Biochemist: The target is a Zn-ribbon domain-containing OB-fold protein from Pseudomonadota.

Target sequence: MQHATLPHPVPTPLSQPFWDGCRRRQITLQRCDDCGRFRFYPCEACPYCRSRDCTWTEIDARGTVYSWIIVRRSVDAVWQARAPYIAGIIELDIQKGLLIPAIVIDCPVDSVRAGMPVEVTFEQTDASTVVPRWRPVS

Starting nanobody sequence: QVQLQESGGGLVQAGGSLRLSCAASGNIFIANLMGWYRQAPGKEREFVAGIFVTQTYYADSVKGRFTISRDNAKNTVYLQMNSLKPEDTAVYYCAAYDFFEGKTYWGQGTQVTVSS

The two are predicted to dock like this:
Amino acid sequence: MQHATLPHPVPTPLSQPFWDGCRRRQITLQRCDDCGRFRFYPCEACPYCRSRDCTWTEIDARGTVYSWIIVRRSVDAVWQARAPYIAGIIELDIQKGLLIPAIVIDCPVDSVRAGMPVEVTFEQTDASTVVPRWRPVS
Amino acid sequence: QVQLQESGGGLVQAGGSLRLSCAASGNIFIANLMGWYRQAPGKEREFVAGIFVTQTYYADSVKGRFTISRDNAKNTVYLQMNSLKPEDTAVYYCAAYDFFEGKTYWGQGTQVTVSS
Repeated sequence: MQHATLPHPVPTPLSQPFWDGCRRRQITLQRCDDCGRFRFYPCEACPYCRSRDCTWTEIDARGTVYSWIIVRRSVDAVWQARAPYIAGIIELDIQKGLLIPAIVIDCPVDSVRAGMPVEVTFEQTDASTVVPRWRPVS
Repeated sequence: QVQLQESGGGLVQAGGSLRLSCAASGNIFIANLMGWYRQAPGKEREFVAGIFVTQTYYADSVKGRFTISRDNAKNTVYLQMNSLKPEDTAVYYCAAYDFFEGKTYWGQGTQVTVSS
């Protein structure tokens, strides 16, 4: 079965809880049970304290733009149809240095700036796939 | 497409150092976990080190001896390998994990040989 949609992630067992959270319109991240710090990229051991004990935790997904590029050309035909678009990194408000990859929408590409406040929204890209997007806070 | 090209491998004596480089093409520097893996003959490919923006990750066997870094202007990731041991002998692969696609892209590998 094939959908004519944007390329989207294929969950792994380690990343599955993040994508399950997206289907509930929530951002869910690993929080270390020992040091309490959140991390974005799923990993078995905490990069801060090396604990293997963590809890997947729903978070308040507001943040600011940390860095970005404007993608004007893509080899992927579906992404090319969306160009120009903003591909960036968001620093989440809940923890300094907590960075998450992001597509920023509802923003003129020339108006994006470092520190711009953003909030999460969700896009359903096919019958079973929901992905986060980030938009300016008015 | 993401293309990765490793360099810097070679033959070195135990206790020595090497610096591996991985030059990336395409739009790799956003949203990718960049990393190094290695594969010794007859063994499975194993994680060595990774970097996402400023956060670094190390396998226990290399922590304190290896350092991963990146230069975003050059779209390049480095692996500084110090205090090399014969057990570090392997083909080292650069990898990029694209969170949006859920895919890992692999380089062709570079041989590191550490002699006694």

Structural biologist: All structures here, and all verdicts on whether binding rises, falls or holds steady, are computed rather than measured.

Biochemist: What do F52I and G102R do to the starting nanobody?

Structural biologist: The design comes out behind in the prediction, so the parent sequence stays. In CDR2, F52 lies against target Y41, L99 and P101, while isoleucine reaches only Y41. In CDR3, R102 meets target W19 where glycine had no stable partner, but the binder shifts, and its F99 loses target P101. The smaller side chain at 52 may be the cost, though the two mutations aren't separated.

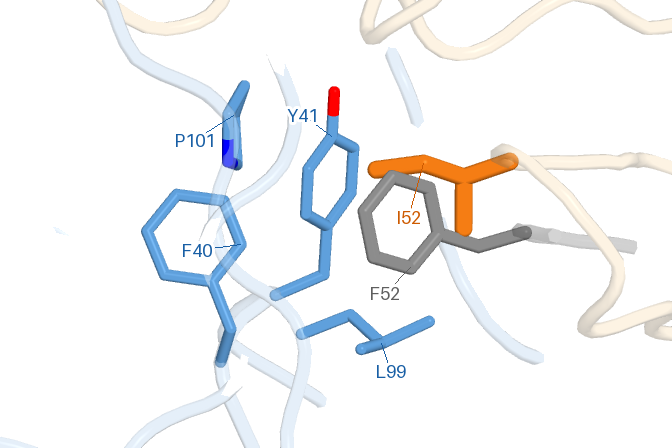
F52I beside target F40, Y41, L99 and P101, with the old side chain gray, the new one orange and target residues blue. Throughout, dashed lines are the polar contacts of just the one model drawn; a bond that most other predictions lack is treated as absent in the text.

Biochemist: How about N32D with Q55E?

Structural biologist: The modelled interaction gets much weaker, and both are dropped. In the parent sequence, N32 in CDR1 makes no lasting contact, while Q55 in CDR2 rests on target P47 and Y48 and hydrogen-bonds to Y48. Both neutral amides become negative charges, but the mutant can't be placed reliably, so contacts can't tell us which matters.

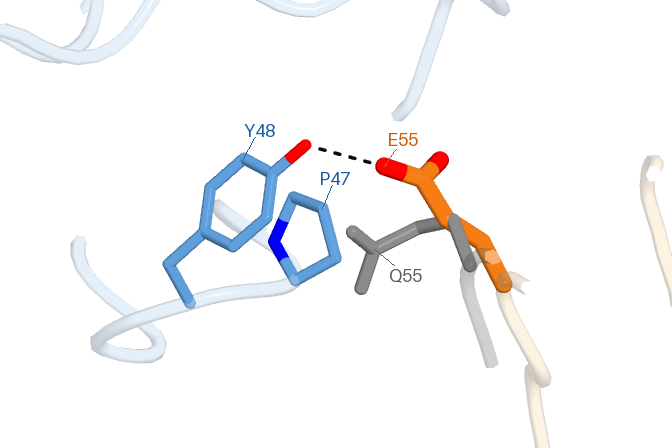
Q55E with target P47 and Y48.

Biochemist: What happens with A31G and T54I?

Structural biologist: This design comes out ahead in the prediction and becomes the parent sequence. In CDR1, alanine 31 grazes target Y41 and P101, and glycine grazes I89 and P101. In CDR2, position 54 trades a marginal contact with target Y66 for one with L99. Such light contacts don't explain the gain. Glycine might let the loop settle differently, but neither mutation is tested alone.

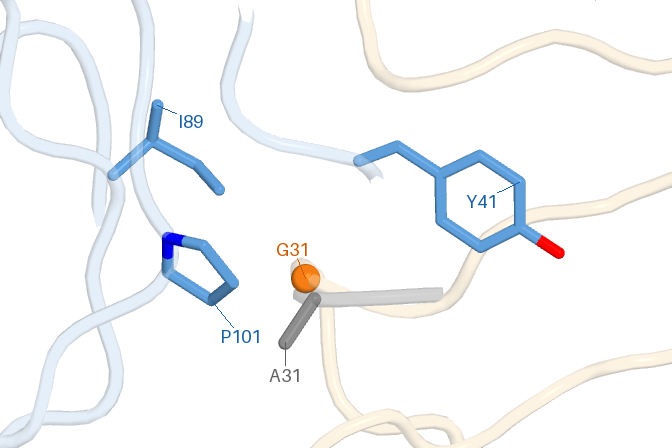
A31G near target Y41, I89 and P101.

Biochemist: And F52L by itself?

Structural biologist: It falls far behind in the prediction, so phenylalanine stays. In this parent sequence its ring touches target F40, I89, L99, I100 and P101, a broad hydrophobic patch. The leucine design has no trustworthy placement. Since leucine is also hydrophobic, I infer that the ring's size and flat shape matter.

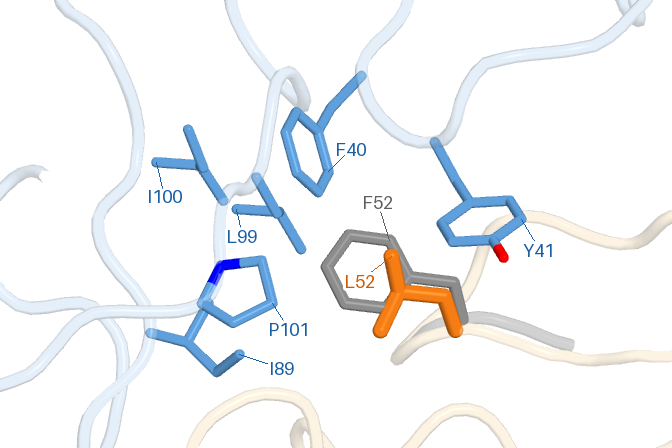
F52L with target F40, Y41, I89, L99, I100 and P101.

Biochemist: What does F100Y do in CDR3?

Structural biologist: The modelled interaction gets stronger, and Y100 joins the parent sequence. Phenylalanine here touches just target P101. Tyrosine lies against target A87, G88, P101, A102 and I103 and hydrogen-bonds to the G88 backbone. The only chemical addition is a hydroxyl, which probably anchors the ring along these strands by finding a polar backbone partner among nonpolar side chains.

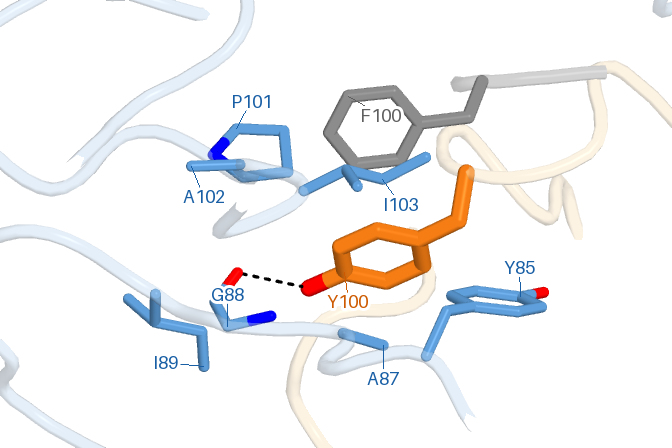
F100Y near target A87, G88, P101, A102 and I103, with the old binder overlaid on the new pose.

Biochemist: How does F29R with Y57G fare?

Structural biologist: It comes out behind in the prediction and isn't kept. F29 in CDR1 sits on target W68, I69 and I89; in a shifted pose, arginine instead meets W79, A87 and I103 and hydrogen-bonds to Y85. Y57 in CDR2 covers target Y41 and C43, whereas glycine only brushes L6. Binder Q55 also loses its hydrogen bond. New contacts elsewhere apparently don't repay the removal of two aromatic rings.

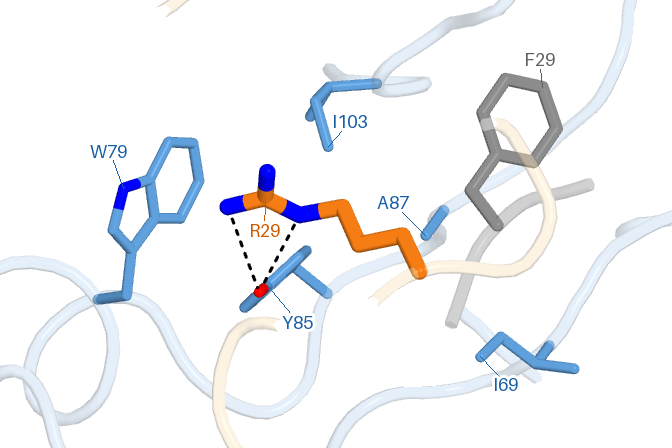
F29R with target I69, W79, Y85, A87 and I103, the old binder overlaid on the new pose.

Biochemist: What about Q55F and Y100R?

Structural biologist: The prediction puts that design far behind, leaving the parent sequence unchanged. F55 gives up target P47 and Y48 and hardly reaches G97. The binder shifts, and R100 leaves target G88 for a salt bridge with D76 and hydrogen bonds to S74, Y85 and R133. Those look attractive, but they seem not to replace what glutamine and tyrosine supply.

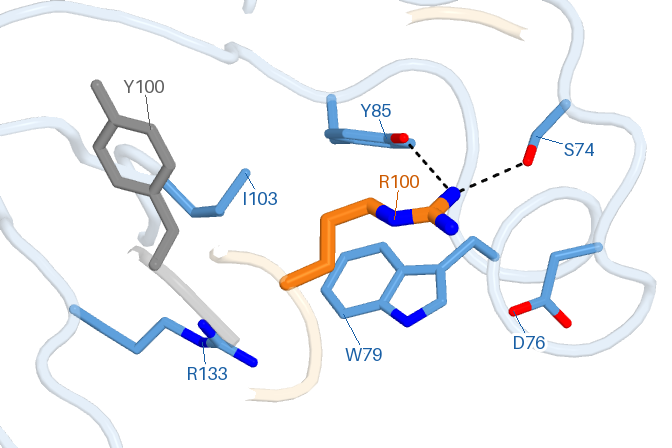
Y100R with target S74, D76, W79, Y85, I103 and R133, the old binder overlaid on the new pose.

Biochemist: Suppose the hydroxyl changes places, with F52Y and Y100F?

Structural biologist: The modelled interaction gets much weaker, so neither carries forward. Y52 keeps target L99 and P101, exchanges I100 for F40 and Y41, and hydrogen-bonds to the L99 backbone. F100 retains only target P101 and A102, losing the bond to G88. That fits the earlier value of the hydroxyl at 100, though Y52 may carry its own cost.

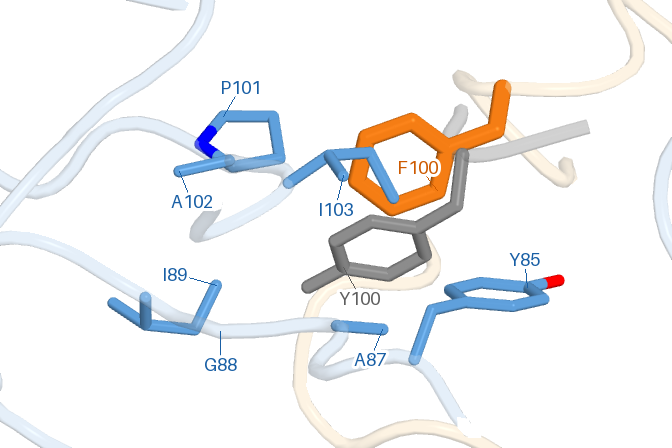
Y100F beside target A87, G88, P101, A102 and I103.

Biochemist: What comes of N27R with T104E?

Structural biologist: The pair comes out ahead in the prediction, and both enter the parent sequence. N27 in CDR1 has no consistent partner, but the longer arginine lies along target I69 and V71 and hydrogen-bonds to the R73 backbone. Position 104 in CDR3 makes no stable contact before or after. The contacts point toward arginine's reach, but an indirect contribution from E104 can't be excluded.

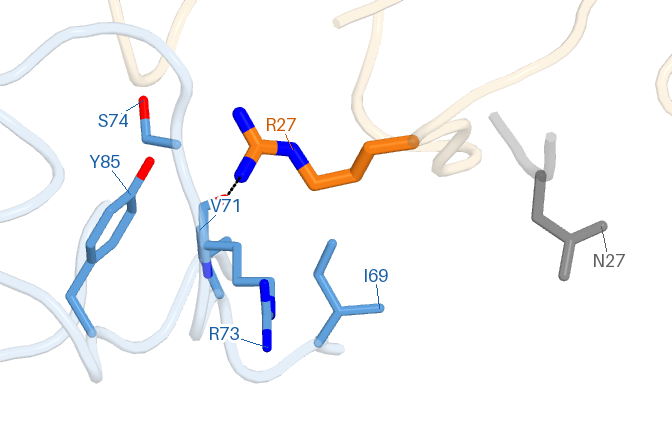
N27R near target I69, V71 and R73, with the old binder overlaid on the new pose.

Biochemist: And F52M together with F99Y?

Structural biologist: That design lands far behind in the prediction and is set aside. In the parent sequence, F52 contacts target Y41, L99, I100 and P101, while F99 in CDR3 contacts target F40 and P101. The mutant's position is too uncertain to read contacts from. A flexible chain replacing one ring, or a hydroxyl added to the other, could disturb this hydrophobic cluster.

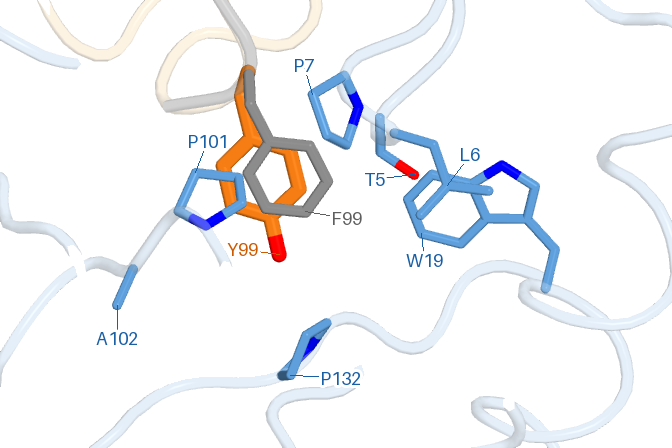
F99Y with target residues including W19, P101, A102 and P132.

Biochemist: What is the effect of G31N and E101A?

Structural biologist: The modelled interaction weakens greatly, and the parent sequence stands. E101 in CDR3 hydrogen-bonds to target S74 and Y85 and leans on W79 and Y85; alanine, lacking the length and carboxylate, keeps none of that. N31 presses against target P101, which glycine only skims, and the binder adopts a different pose. Lost polar anchoring or crowding at 31 could be responsible.

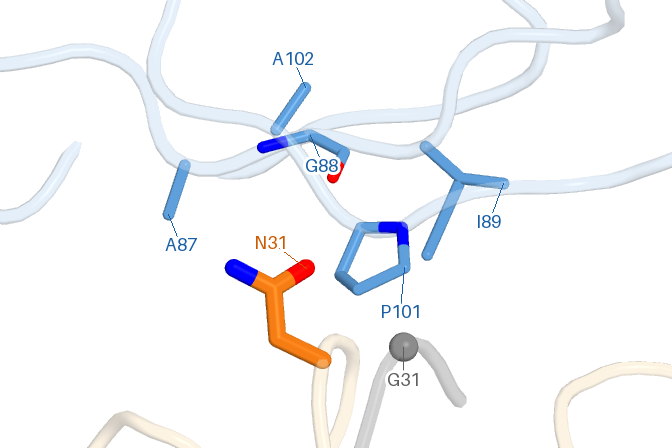
G31N beside target A87, G88, I89, P101 and A102.

Biochemist: How does F52L alone behave in the current parent sequence?

Structural biologist: It comes out behind in the prediction, so F52 remains. Leucine keeps target P101 and picks up F40, but loses Y41, L99 and I100. Binder R27 also loses its hydrogen bond to target R73. With leucine trailing in two backgrounds, phenylalanine appears to fill this patch better.

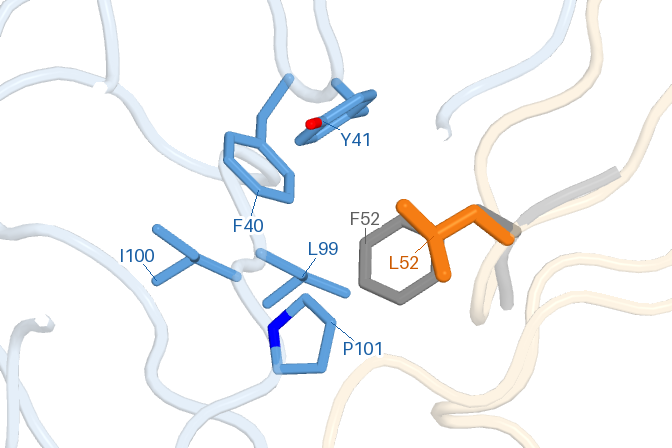
F52L among target F40, Y41, L99, I100 and P101.

Biochemist: What about Q55Y and Y57T, both in CDR2?

Structural biologist: They make the modelled interaction much weaker and are discarded. Y55 abandons target P47 and Y48 to touch L99 and hydrogen-bond to the G97 backbone. T57 scarcely reaches target C43, where tyrosine spans Y41, C43 and P47. Binder R27 and F29 lose contacts too, suggesting that the original pair helps seat more than its own loop.

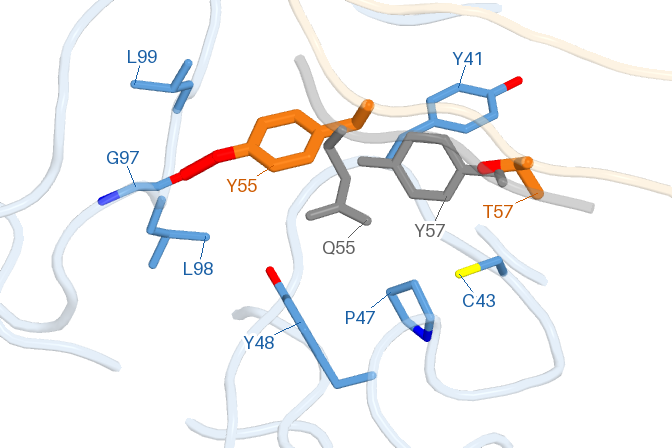
Q55Y and Y57T with target Y41, C43, P47, Y48, G97 and L99.

Biochemist: Where does Y100F with K103E land?

Structural biologist: Far behind in the prediction, so the parent sequence holds. K103 in CDR3 forms a salt bridge with target D76; glutamate loses it and merely grazes target P9. As the pose shifts, F100 leaves target G88 and sits among F18, W19, F40, P101 and P132. Reversing a charge beside an aspartate while removing the hydroxyl plausibly releases two CDR3 anchors.

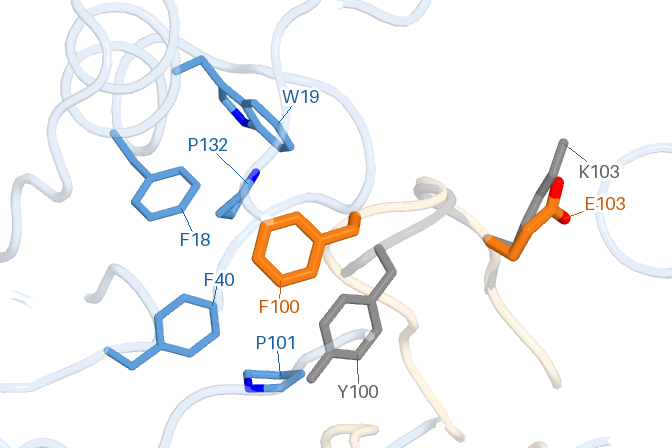
Y100F and K103E with target F18, W19, F40, P101 and P132, the old binder overlaid on the new pose.

Biochemist: And Q55L combined with E101V?

Structural biologist: The modelled interaction gets far weaker, and neither is retained. L55 still touches target P47 and Y48, and V101 still touches target W79, but the hydrogen bonds to Y48, S74 and Y85 disappear. The binder shifts, losing its K103 salt bridge and R27 hydrogen bond. Hydrophobic contact alone seems insufficient at one or both positions.

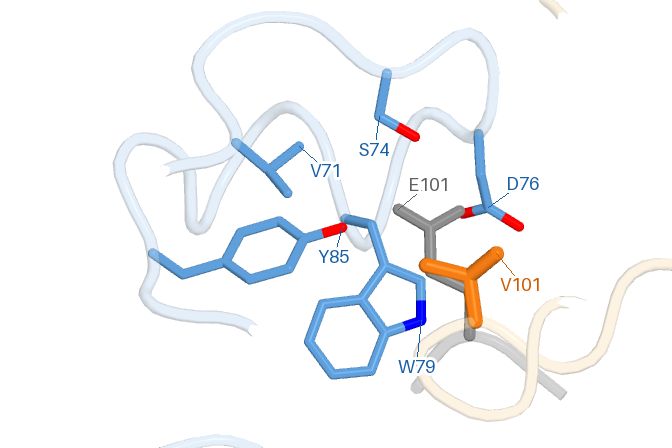
E101V near target V71, S74, D76, W79 and Y85.

Biochemist: What do G31I and Y100V give?

Structural biologist: A design that comes out far behind in the prediction and isn't carried forward. I31 settles on target A87 and I89, where glycine makes little contact. V100 cannot supply tyrosine's hydrogen bond to target G88 and moves to W79 and Y85, keeping I103, as the pose shifts. Isoleucine may intrude near the tyrosine's site, but that can't be separated from losing the ring.

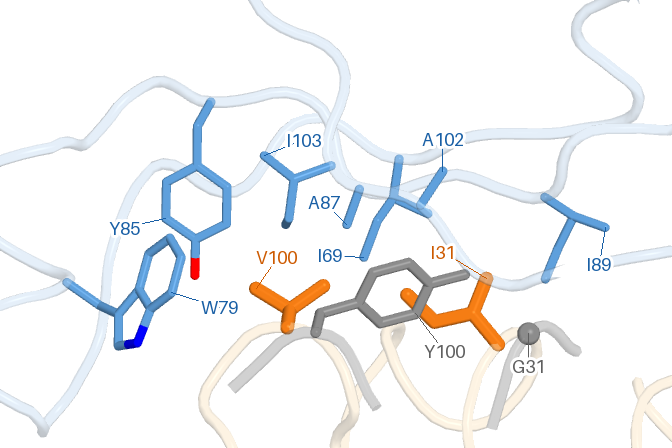
Y100V and G31I with target W79, Y85, A87, I89 and I103.

Biochemist: How about Y97K with Y100W?

Structural biologist: The modelled interaction is much weaker, so both tyrosines stay. Position 97 in CDR3 has only glancing contacts either way. W100 hydrogen-bonds to the backbone of target P101 instead of G88 and lies against W19, P101 and P132. The binder shifts, and its R27 and F29 lose contacts. The bulkier ring probably can't reproduce tyrosine's geometry, although K97 may contribute.

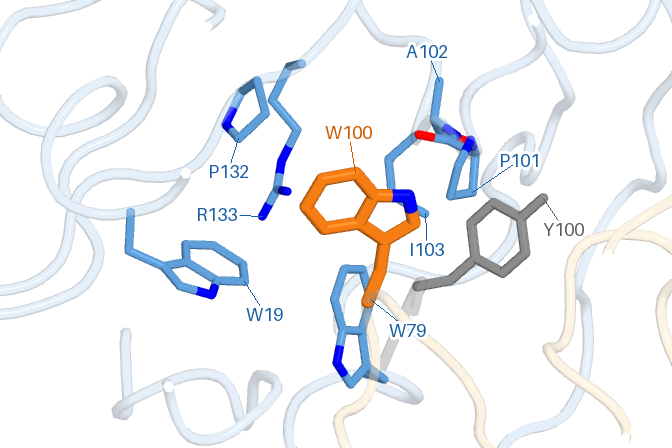
Y100W with target residues including W19, P101, A102, I103 and P132.

Biochemist: What does F99S do?

Structural biologist: It drops far behind in the prediction, and F99 is kept. Phenylalanine rests against target F40 and P101, while serine only just reaches P101. The pose shifts, and binder R27 and F29 lose contacts over in CDR1. This single mutation suggests that a ring with few partners can still steady the wider interface.

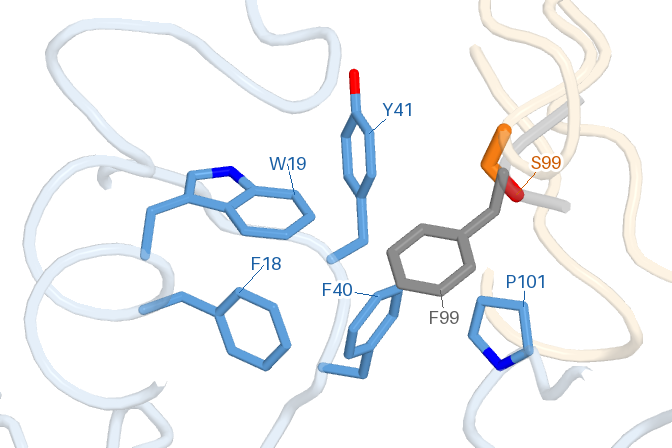
F99S beside target F18, W19, F40, Y41 and P101.

Biochemist: Which design is best overall?

Structural biologist: The one carrying N27R, A31G, T54I, F100Y and T104E. It comes out far ahead of the starting nanobody in the prediction, with a confidently modelled interface.

Its sequence is: QVQLQESGGGLVQAGGSLRLSCAASGRIFIGNLMGWYRQAPGKEREFVAGIFVIQTYYADSVKGRFTISRDNAKNTVYLQMNSLKPEDTAVYYCAAYDFYEGKEYWGQGTQVTVSS

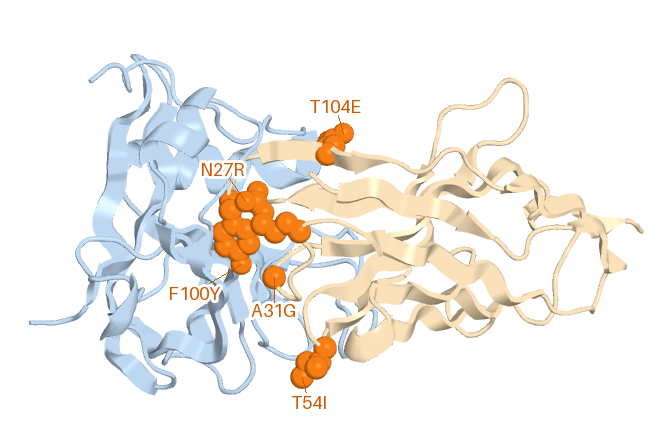
The whole final complex, with the target pale blue, the binder pale orange and side chains that differ from the start as orange spheres.

Biochemist: What does this target want from a binder?

Structural biologist: The predictions favor an aromatic core around target P101. Single mutations give the clearest support: phenylalanine at binder 52 against target Y41, L99 and I100, phenylalanine at binder 99 against target F40, and tyrosine at binder 100, hydrogen-bonded to the target G88 backbone.

Around that core, the evidence comes from paired mutations and is less certain. The favored binder has aromatic rings at 29 and 57, against target W68 and I69 and target Y41 and C43 respectively, and a small glycine at 31. Its polar side chains have specific partners: R27 with the target R73 backbone, Q55 with target Y48, E101 with target S74 and Y85, and K103 with target D76. Binder I54 and E104 come along without a clear contact role.

The predictions argue against shrinking the core rings, treating aromatic residues as interchangeable, replacing the polar anchors with hydrophobic side chains, or reversing the charge at binder 103. They favor adding contacts while preserving the existing anchors, since a new hydrogen bond or salt bridge often accompanies a weaker modelled interaction when those anchors are lost.